The target is a PadR family transcriptional regulator from Sphingomonas: MSDAATARFKRGAAEALRQELRRGTLVLAALAVLREERNGTAVREALAAGGVDIEDGALYPMLRRLEEQGMLTSEWRLEGSRNKRFYILTELGASTYASLVDEWQRQTAGLQHLIRKVEP

The starting binder is a nanobody, numbered sequentially along its chain: QVQLQESGGGSVQAGGSLRLSCVASGSISGIVQMDWYRQAPGKQRELVAGIFRNGATIYGDFVKGRFTISRDNAKNTVYLQMDSLKPEDTAVYYCAALIATGGRAARWYWGHGTQVTVSS

The predicted pose of the binder on its target:
Amino acid sequence: MSDAATARFKRGAAEALRQELRRGTLVLAALAVLREERNGTAVREALAAGGVDIEDGALYPMLRRLEEQGMLTSEWRLEGSRNKRFYILTELGASTYASLVDEWQRQTAGLQHLIRKVEP
Amino acid sequence: QVQLQESGGGSVQAGGSLRLSCVASGSISGIVQMDWYRQAPGKQRELVAGIFRNGATIYGDFVKGRFTISRDNAKNTVYLQMDSLKPEDTAVYYCAALIATGGRAARWYWGHGTQVTVSS
Repeated sequence: MSDAATARFKRGAAEALRQELRRGTLVLAALAVLREERNGTAVREALAAGGVDIEDGALYPMLRRLEEQGMLTSEWRLEGSRNKRFYILTELGASTYASLVDEWQRQTAGLQHLIRKVEP
Repeated sequence: QVQLQESGGGSVQAGGSLRLSCVASGSISGIVQMDWYRQAPGKQRELVAGIFRNGATIYGDFVKGRFTISRDNAKNTVYLQMDSLKPEDTAVYYCAALIATGGRAARWYWGHGTQVTVSS
């Protein structure tokens, strides 16, 4: 493998690992922004404002899966001249969101312990 | 139907303390999250503090160390202890809660607000 090919492979591997880290919190971020009613465009914009970029090809299947799982409910609504689908947390979704916040906080504290030198 | 009622606002000199209370009443199946927001004239509303069903807390960046959120689950009441108050803390403080009532979705309910005025 040439020196240039090796460098390209290593940059690709590092980017793949960064993407794995980002995916671990995507569902929590989606539930968080849907504590308020939003259409799909507004969800993507709210996620982006929090530093979470997602393409429509991944966003909408995730929203549909979350609705099938009972985490979200939705309805179609005419807004101006366009029919848009609006999502919001169900009661189960809100409960799940609270559980995921707790889990994320525990994991974050654990990771900080592992990253920092900590006394026994 | 659900109502949130704030109390405990008032005027205080810089460096002083106030304790806000917010009581939720009505048809409540569960409270997922209770928050305090504030809004000064001409400014956007901003998160002050929140407490989740599991007891986890969050705070706005400007608050760290000066305010403490707590709750009494038996009374459906959340408190905000505000210490070391500054004139910049002058605002209307709102209680907000994400509440399950047995309907289609969990919904946000808002109180009417309580004025906090901090003079130099």

All structures and outcomes here come from computation, and none from measured binding.

Is the V32→Y + I58→K + A100→G design predicted to bind less or more avidly than the starting baseline?

Result: More avidly. In CDR1, valine packed only against target A94, whereas the larger tyrosine lies along helix residues E91, A94 and S95 and hydrogen-bonds to E91. Binder S29 also gains a bond to E91, while G100 in CDR3 gives up alanine's packing there. K58 in CDR2 brings a like charge near target R35. Tyrosine plausibly drives the gain, though the mutations are not separated. This design becomes the baseline.

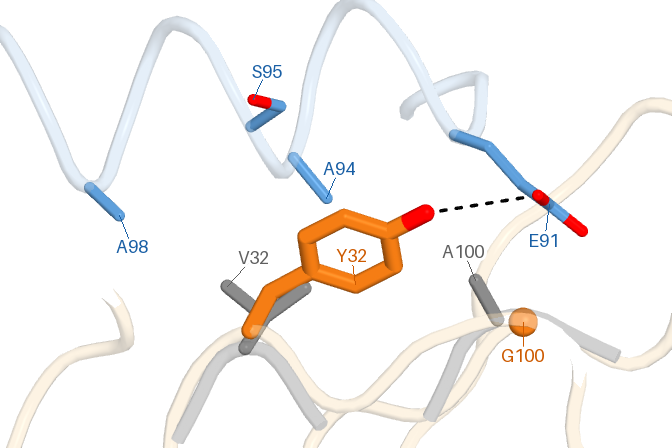
V32→Y and A100→G beside target E91, A94, S95 and A98, with old side chains gray, new ones orange and target residues blue. Throughout, dashed lines are the polar contacts of just the one model drawn; some don't hold up in repeat predictions, and the text doesn't count them.

If Y32→F + T101→E + G102→Y + R104→V were made, would predicted binding suffer?

Result: Yes, severely, and no reliable pose emerges. Phenylalanine lacks the hydroxyl that bonded to target E91, and valine cannot reproduce arginine's bond to T73. Binder residues 101 and 102 held E91 through their backbone, so added charge and bulk may unsettle that loop. The baseline stays.

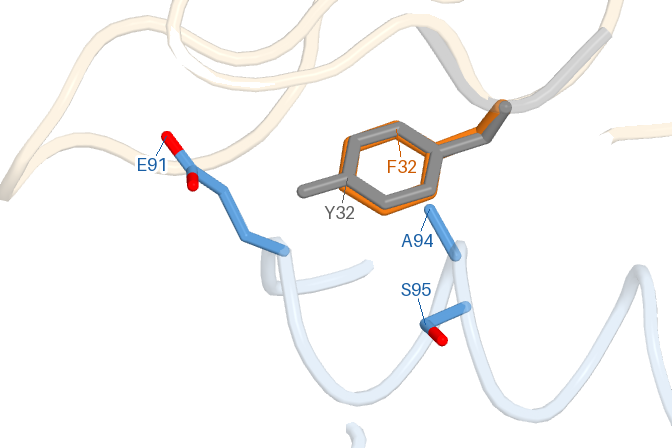
Y32→F near target E91, A94 and S95, overlaid on the earlier pose.

Does R104→Y compromise predicted recognition of the target?

Result: Yes, badly. This CDR3 arginine packed against and hydrogen-bonded to target strand residue T73, while its backbone paired with that of E91. With tyrosine, the complex cannot be placed with confidence. In this baseline, the rigid ring seems a poor substitute for the flexible side chain, and it is not kept.

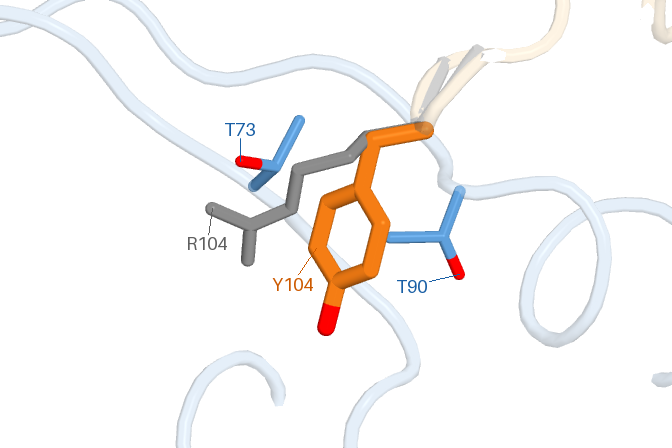
R104→Y beside target T73 and T90.

Is the Y32→S + W108→Q design expected to bind less or more avidly than the baseline?

Result: Far less avidly, with no dependable pose. Serine keeps a hydroxyl but lacks tyrosine's reach along the target helix. In CDR3, glutamine removes the indole that lay against target R35, a classic partner for an aromatic ring. Either loss could matter, and both mutations are dropped.

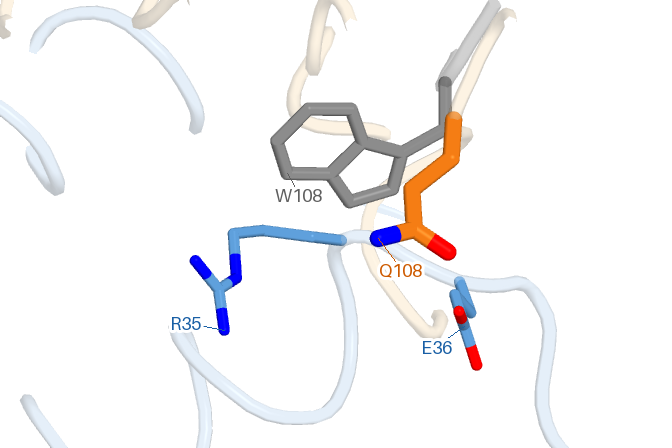
W108→Q near target R35 and E36, overlaid on the earlier pose.

If Y32→V were made, would modelled binding suffer?

Result: Yes, greatly, and the pose becomes uncertain. This reversion isolates the tyrosine, showing that the baseline depends on it, probably for its bond to target E91 and its broader packing on the helix. Valine was tolerated in the starting design, but not alongside binder K58 and G100. Y32 stays.

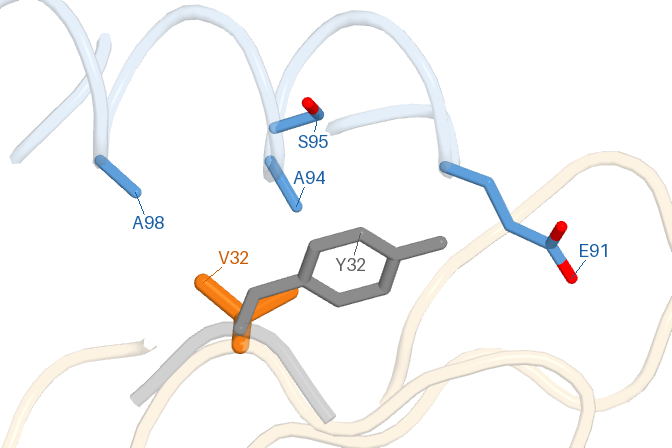
Y32→V beside target E91, A94, S95 and A98.

Does S29→A + Y32→K + G103→N + A105→K compromise computed recognition?

Result: Yes, heavily, leaving no trustworthy pose. The CDR1 mutations remove the hydroxyls that bonded to target E91. Lysine could in principle pair with that acid, but offers no ring for packing. Binder G103 and A105 only grazed the target, and larger residues may crowd CDR3. None is carried forward.

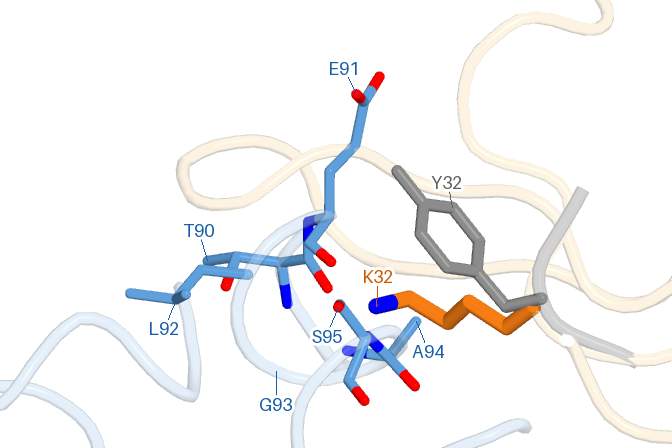
Y32→K near target T90 through S95, overlaid on the earlier pose.

Is the S29→K + G102→L + R104→H design predicted to bind less or more avidly than the baseline?

Result: Much less avidly, without a settled pose. Although Y32 remains, each mutation alters a binder residue that bonded to target E91. Leucine may restrict the backbone shape glycine allowed, and histidine may be too short to reach target T73. The baseline is unchanged.

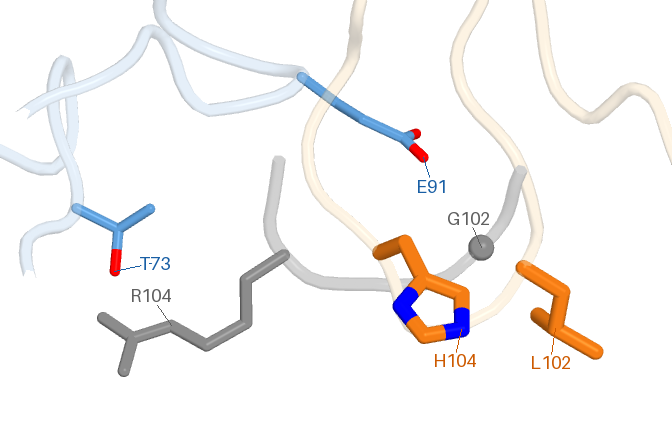
R104→H and G102→L near target T73 and E91, overlaid on the earlier pose.

If Y32→F + A106→P were made, would predicted binding suffer?

Result: Yes, sharply, and no convincing pose is found. Binder A106 formed a backbone hydrogen bond with target strand residue L89. Proline has no amide hydrogen and restricts the chain, which could disrupt that pairing. Phenylalanine also forfeits the bond to target E91, so the blame cannot be assigned. Neither is kept.

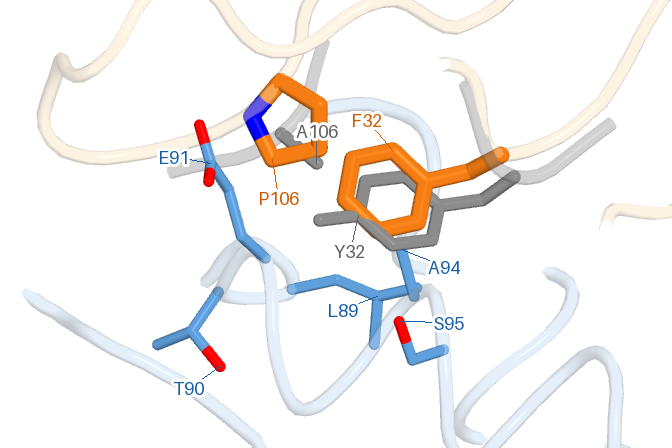
Y32→F and A106→P beside target L89, T90, E91, A94 and S95.

Does W108→Y compromise modelled recognition?

Result: No, recognition improves. The smaller ring packs against target loop residue E36 instead of R35. Binder Q33 gains a hydrogen bond to target Y97, and binder R53 bonds to the backbone of S95 and packs against A98. Meanwhile binder Y32 lets go of E91, and F52 of Y97. The benefit may come from this wider resettling. Y108 joins the baseline.

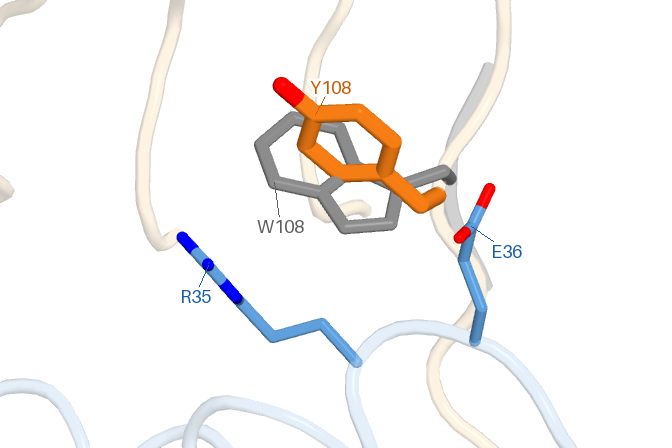
W108→Y beside target R35 and E36.

Is the Y32→F + Q33→F + G103→D design expected to bind less or more avidly than the baseline?

Result: Far less avidly, with the pose left in doubt. In CDR1, Q33 hydrogen-bonded to target R35 and Y97, which phenylalanine cannot do. D103 puts an acid near target E91, inviting repulsion. Y32 was only packing in this baseline, so its lost hydroxyl is a less obvious cause. All are discarded.

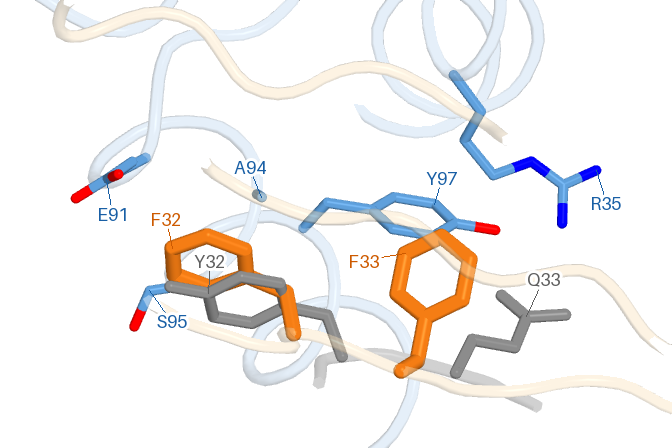
Y32→F and Q33→F beside target R35, E91, A94, S95 and Y97.

If Y32→R + N54→S + R104→L were made, would computed binding suffer?

Result: Yes, considerably, and no reliable pose remains. Arginine replaces the ring resting on target A94 and S95 with a flexible, charged chain. In CDR2, serine may fall short of asparagine's partner, target D102, while leucine cannot hydrogen-bond to T73 through its side chain. The baseline stands.

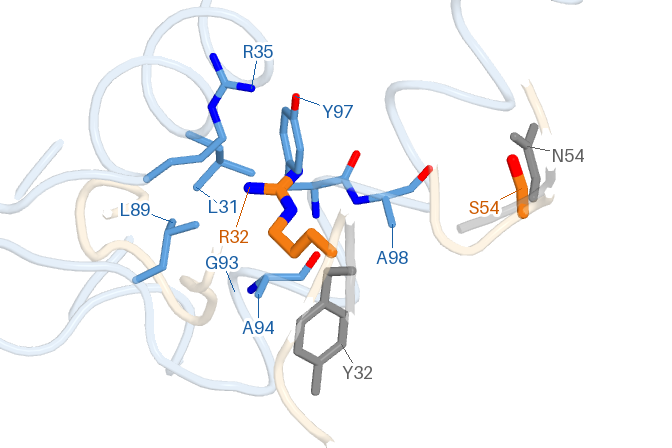
Y32→R and N54→S with target L31, R35, L89, G93, A94, Y97 and A98, overlaid on the earlier pose.

Does S29→A + N54→D + G100→F compromise predicted recognition?

Result: Yes, severely. A29 loses serine's bond to target E91, and D54 loses asparagine's hold on target D102, plausibly because the acids repel. F100 packs against E91 and binder Y32 regains its bond there, but the added contacts of Q33 and R53 disappear. The new packing evidently does not compensate, and the mutations are dropped.

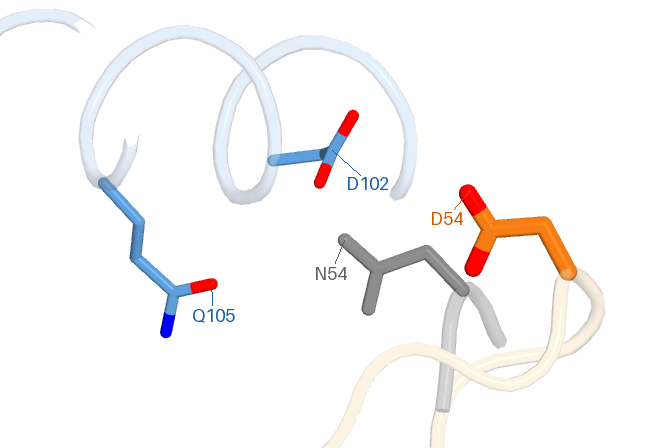
N54→D beside target D102 and Q105.

Is the A56→T + R104→Y design predicted to bind less or more avidly than the baseline?

Result: More avidly. In CDR2, alanine only brushed target helix residue Q105, while threonine packs against it and hydrogen-bonds to it. Y104 loses the bond to target T73 but rests on T73 and T90, keeping the backbone pairing with E91. R104→Y failed earlier, so its effect seems to depend on context, here T56 and Y108. Both mutations enter the baseline.

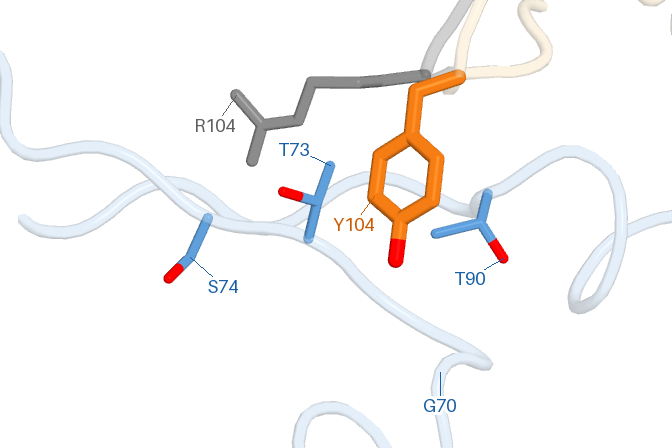
R104→Y beside target G70, T73, S74 and T90.

If L98→S + G100→Q + G103→P + Y108→I were made, would modelled binding suffer?

Result: Yes, greatly, with no dependable pose. Binder L98 in CDR3 nestled among target R35, L89, A94 and Y97, a largely nonpolar patch that small, polar serine would fill poorly. Isoleucine removes the ring against target E36, and replacing the glycines may stiffen the loop. The baseline is retained.

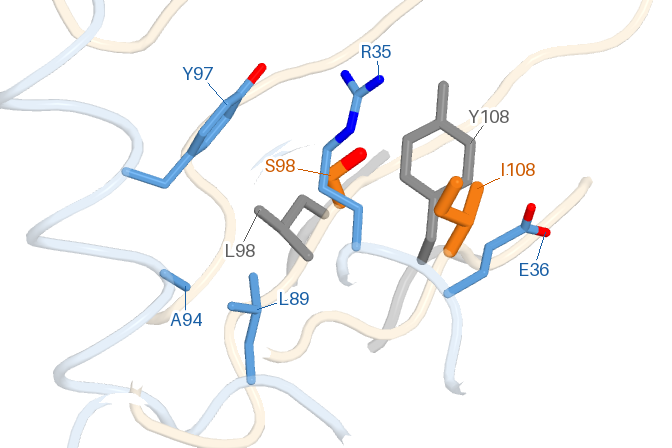
L98→S and Y108→I near target R35, E36, L89, A94 and Y97, overlaid on the earlier pose.

Does Y32→V + R53→S + Y104→D + Y108→R compromise computed recognition?

Result: Yes, badly, and the pose is unresolved. The design sheds the rings that packed against the target's helix, T73 and T90, and E36, along with binder R53's bonds to S95. D104 also puts negative charge near target E91. With so much altered, no single cause stands out, and nothing is kept.

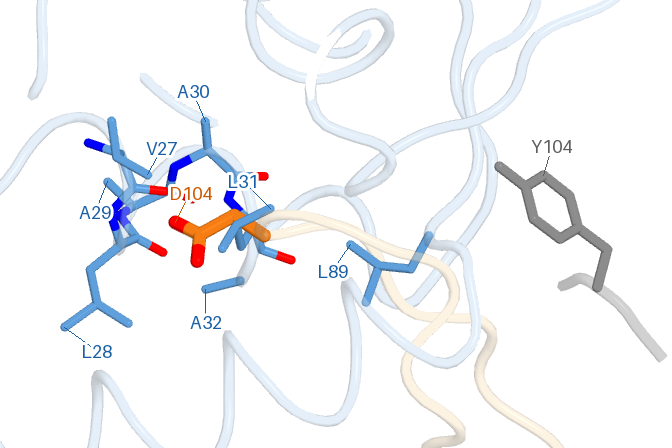
Y104→D with target V27 through A32 and L89, overlaid on the earlier pose.

Is the Y32→D + F52→S + T56→D + Y104→Q design expected to bind less or more avidly than the baseline?

Result: Much less avidly, lacking a credible pose. Serine removes the CDR2 ring that covered target V101, and glutamine the ring on T73 and T90. The aspartates replace helix-contacting residues and face a surface already carrying target E91 and D102. Lost packing and repulsion are both plausible. The baseline stays.

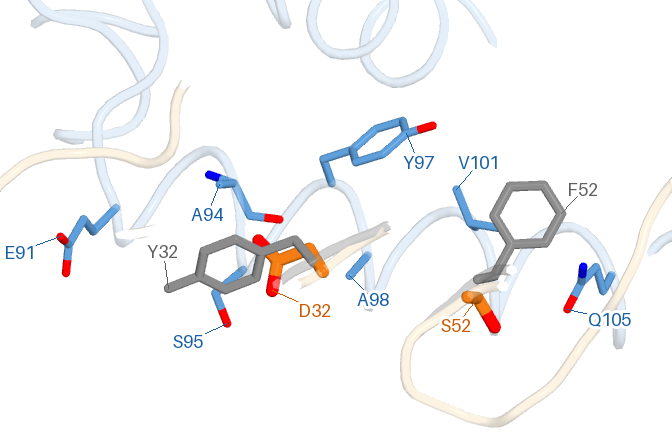
Y32→D and F52→S near target E91, A94, S95, Y97, A98, V101 and Q105, overlaid on the earlier pose.

If Y32→V + N54→P + Y104→P were made, would predicted binding suffer?

Result: Yes, heavily, and the binder's placement is uncertain. Y32→V was already costly alone in an earlier baseline. Proline cannot replace N54's bonds to target D102 and Q105, and at binder position 104 it may distort the backbone pairing with E91. These mutations are set aside.

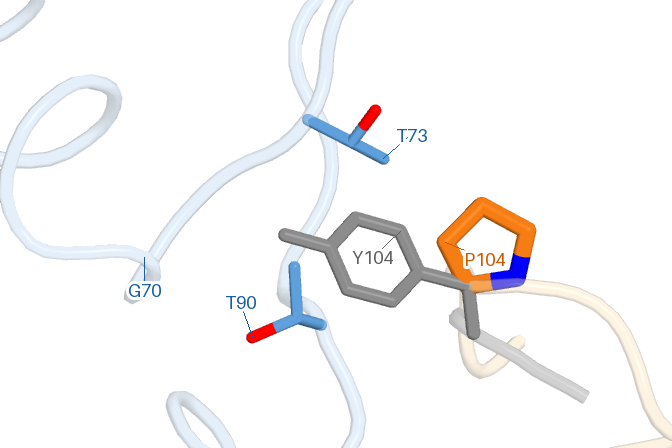
Y104→P beside target G70, T73 and T90.

Does N54→K + L98→F + T101→G + A105→P compromise modelled recognition?

Result: Yes, severely, with no firm pose. Lysine might suit target D102, but any benefit is invisible here. Phenylalanine may overfill leucine's site between target R35, L89, A94 and Y97, while glycine and proline could reshape the CDR3 stretch that holds E91. The baseline is unchanged.

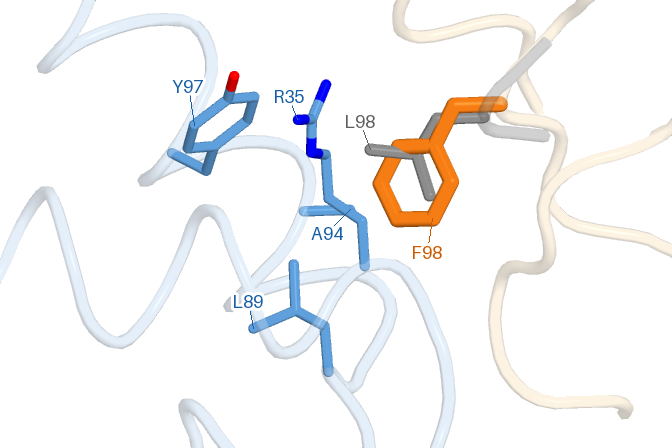
L98→F beside target R35, L89, A94 and Y97.

Is the Q33→E + R53→S + Y104→R + Y108→W design predicted to bind less or more avidly than the baseline?

Result: More avidly. E33 trades glutamine's hydrogen bonds for a salt bridge with target R35, against which the restored W108 also packs. R104 rests on target T90 and keeps the backbone pairing with E91. Binder Y32 regains E91 and F52 regains Y97, although S53 gives up the bonds to S95 and N54 those to D102 and Q105. The salt bridge is an attractive explanation, but is not tested alone. All the mutations are kept.

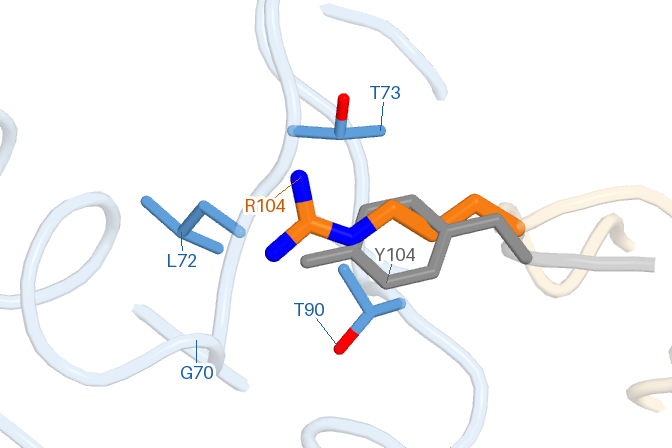
Y104→R beside target G70, L72, T73 and T90.

This last design is the best overall, with a confidently modelled interface and far better predicted binding than the start: QVQLQESGGGSVQAGGSLRLSCVASGSISGIYEMDWYRQAPGKQRELVAGIFSNGTTKYGDFVKGRFTISRDNAKNTVYLQMDSLKPEDTAVYYCAALIGTGGRAARWYWGHGTQVTVSS

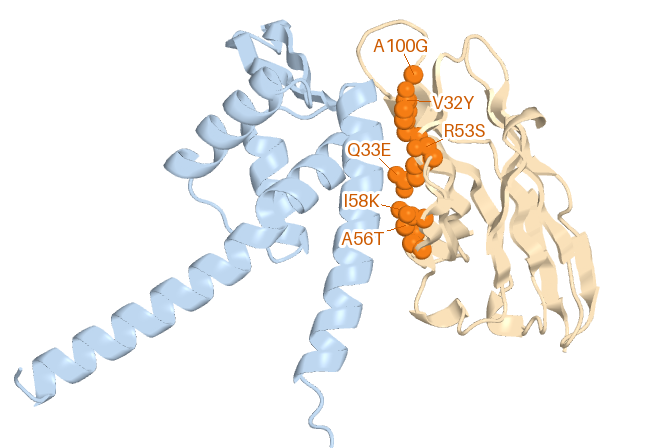
The final complex, with the target pale blue, the binder pale orange and side chains that differ from the start as orange spheres.

The predictions favor a binder that covers the target helix from E91 to Q105 while engaging R35. The clearest preference is tyrosine at binder position 32, packing along the helix and, with S29, hydrogen-bonding to target E91. Around target R35, they favor glutamate at binder position 33, leucine at 98 and an aromatic ring at 108. Farther along the helix, binder F52 covers target Y97, A98 and V101, while the neutral, polar N54 and T56 meet A98 and D102. In CDR3, the backbone at 104 and 106 pairs with target E91 and L89, with arginine or, in the right context, tyrosine at 104.

The predictions argue against replacing Y32, shrinking the hydrophobic contacts, placing acids near target E91 or D102, and adding proline or bulk to the CDR3 stretch from 100 to 106. Most of these warnings come from combined mutations, so they apply more firmly to the combinations than to any one residue.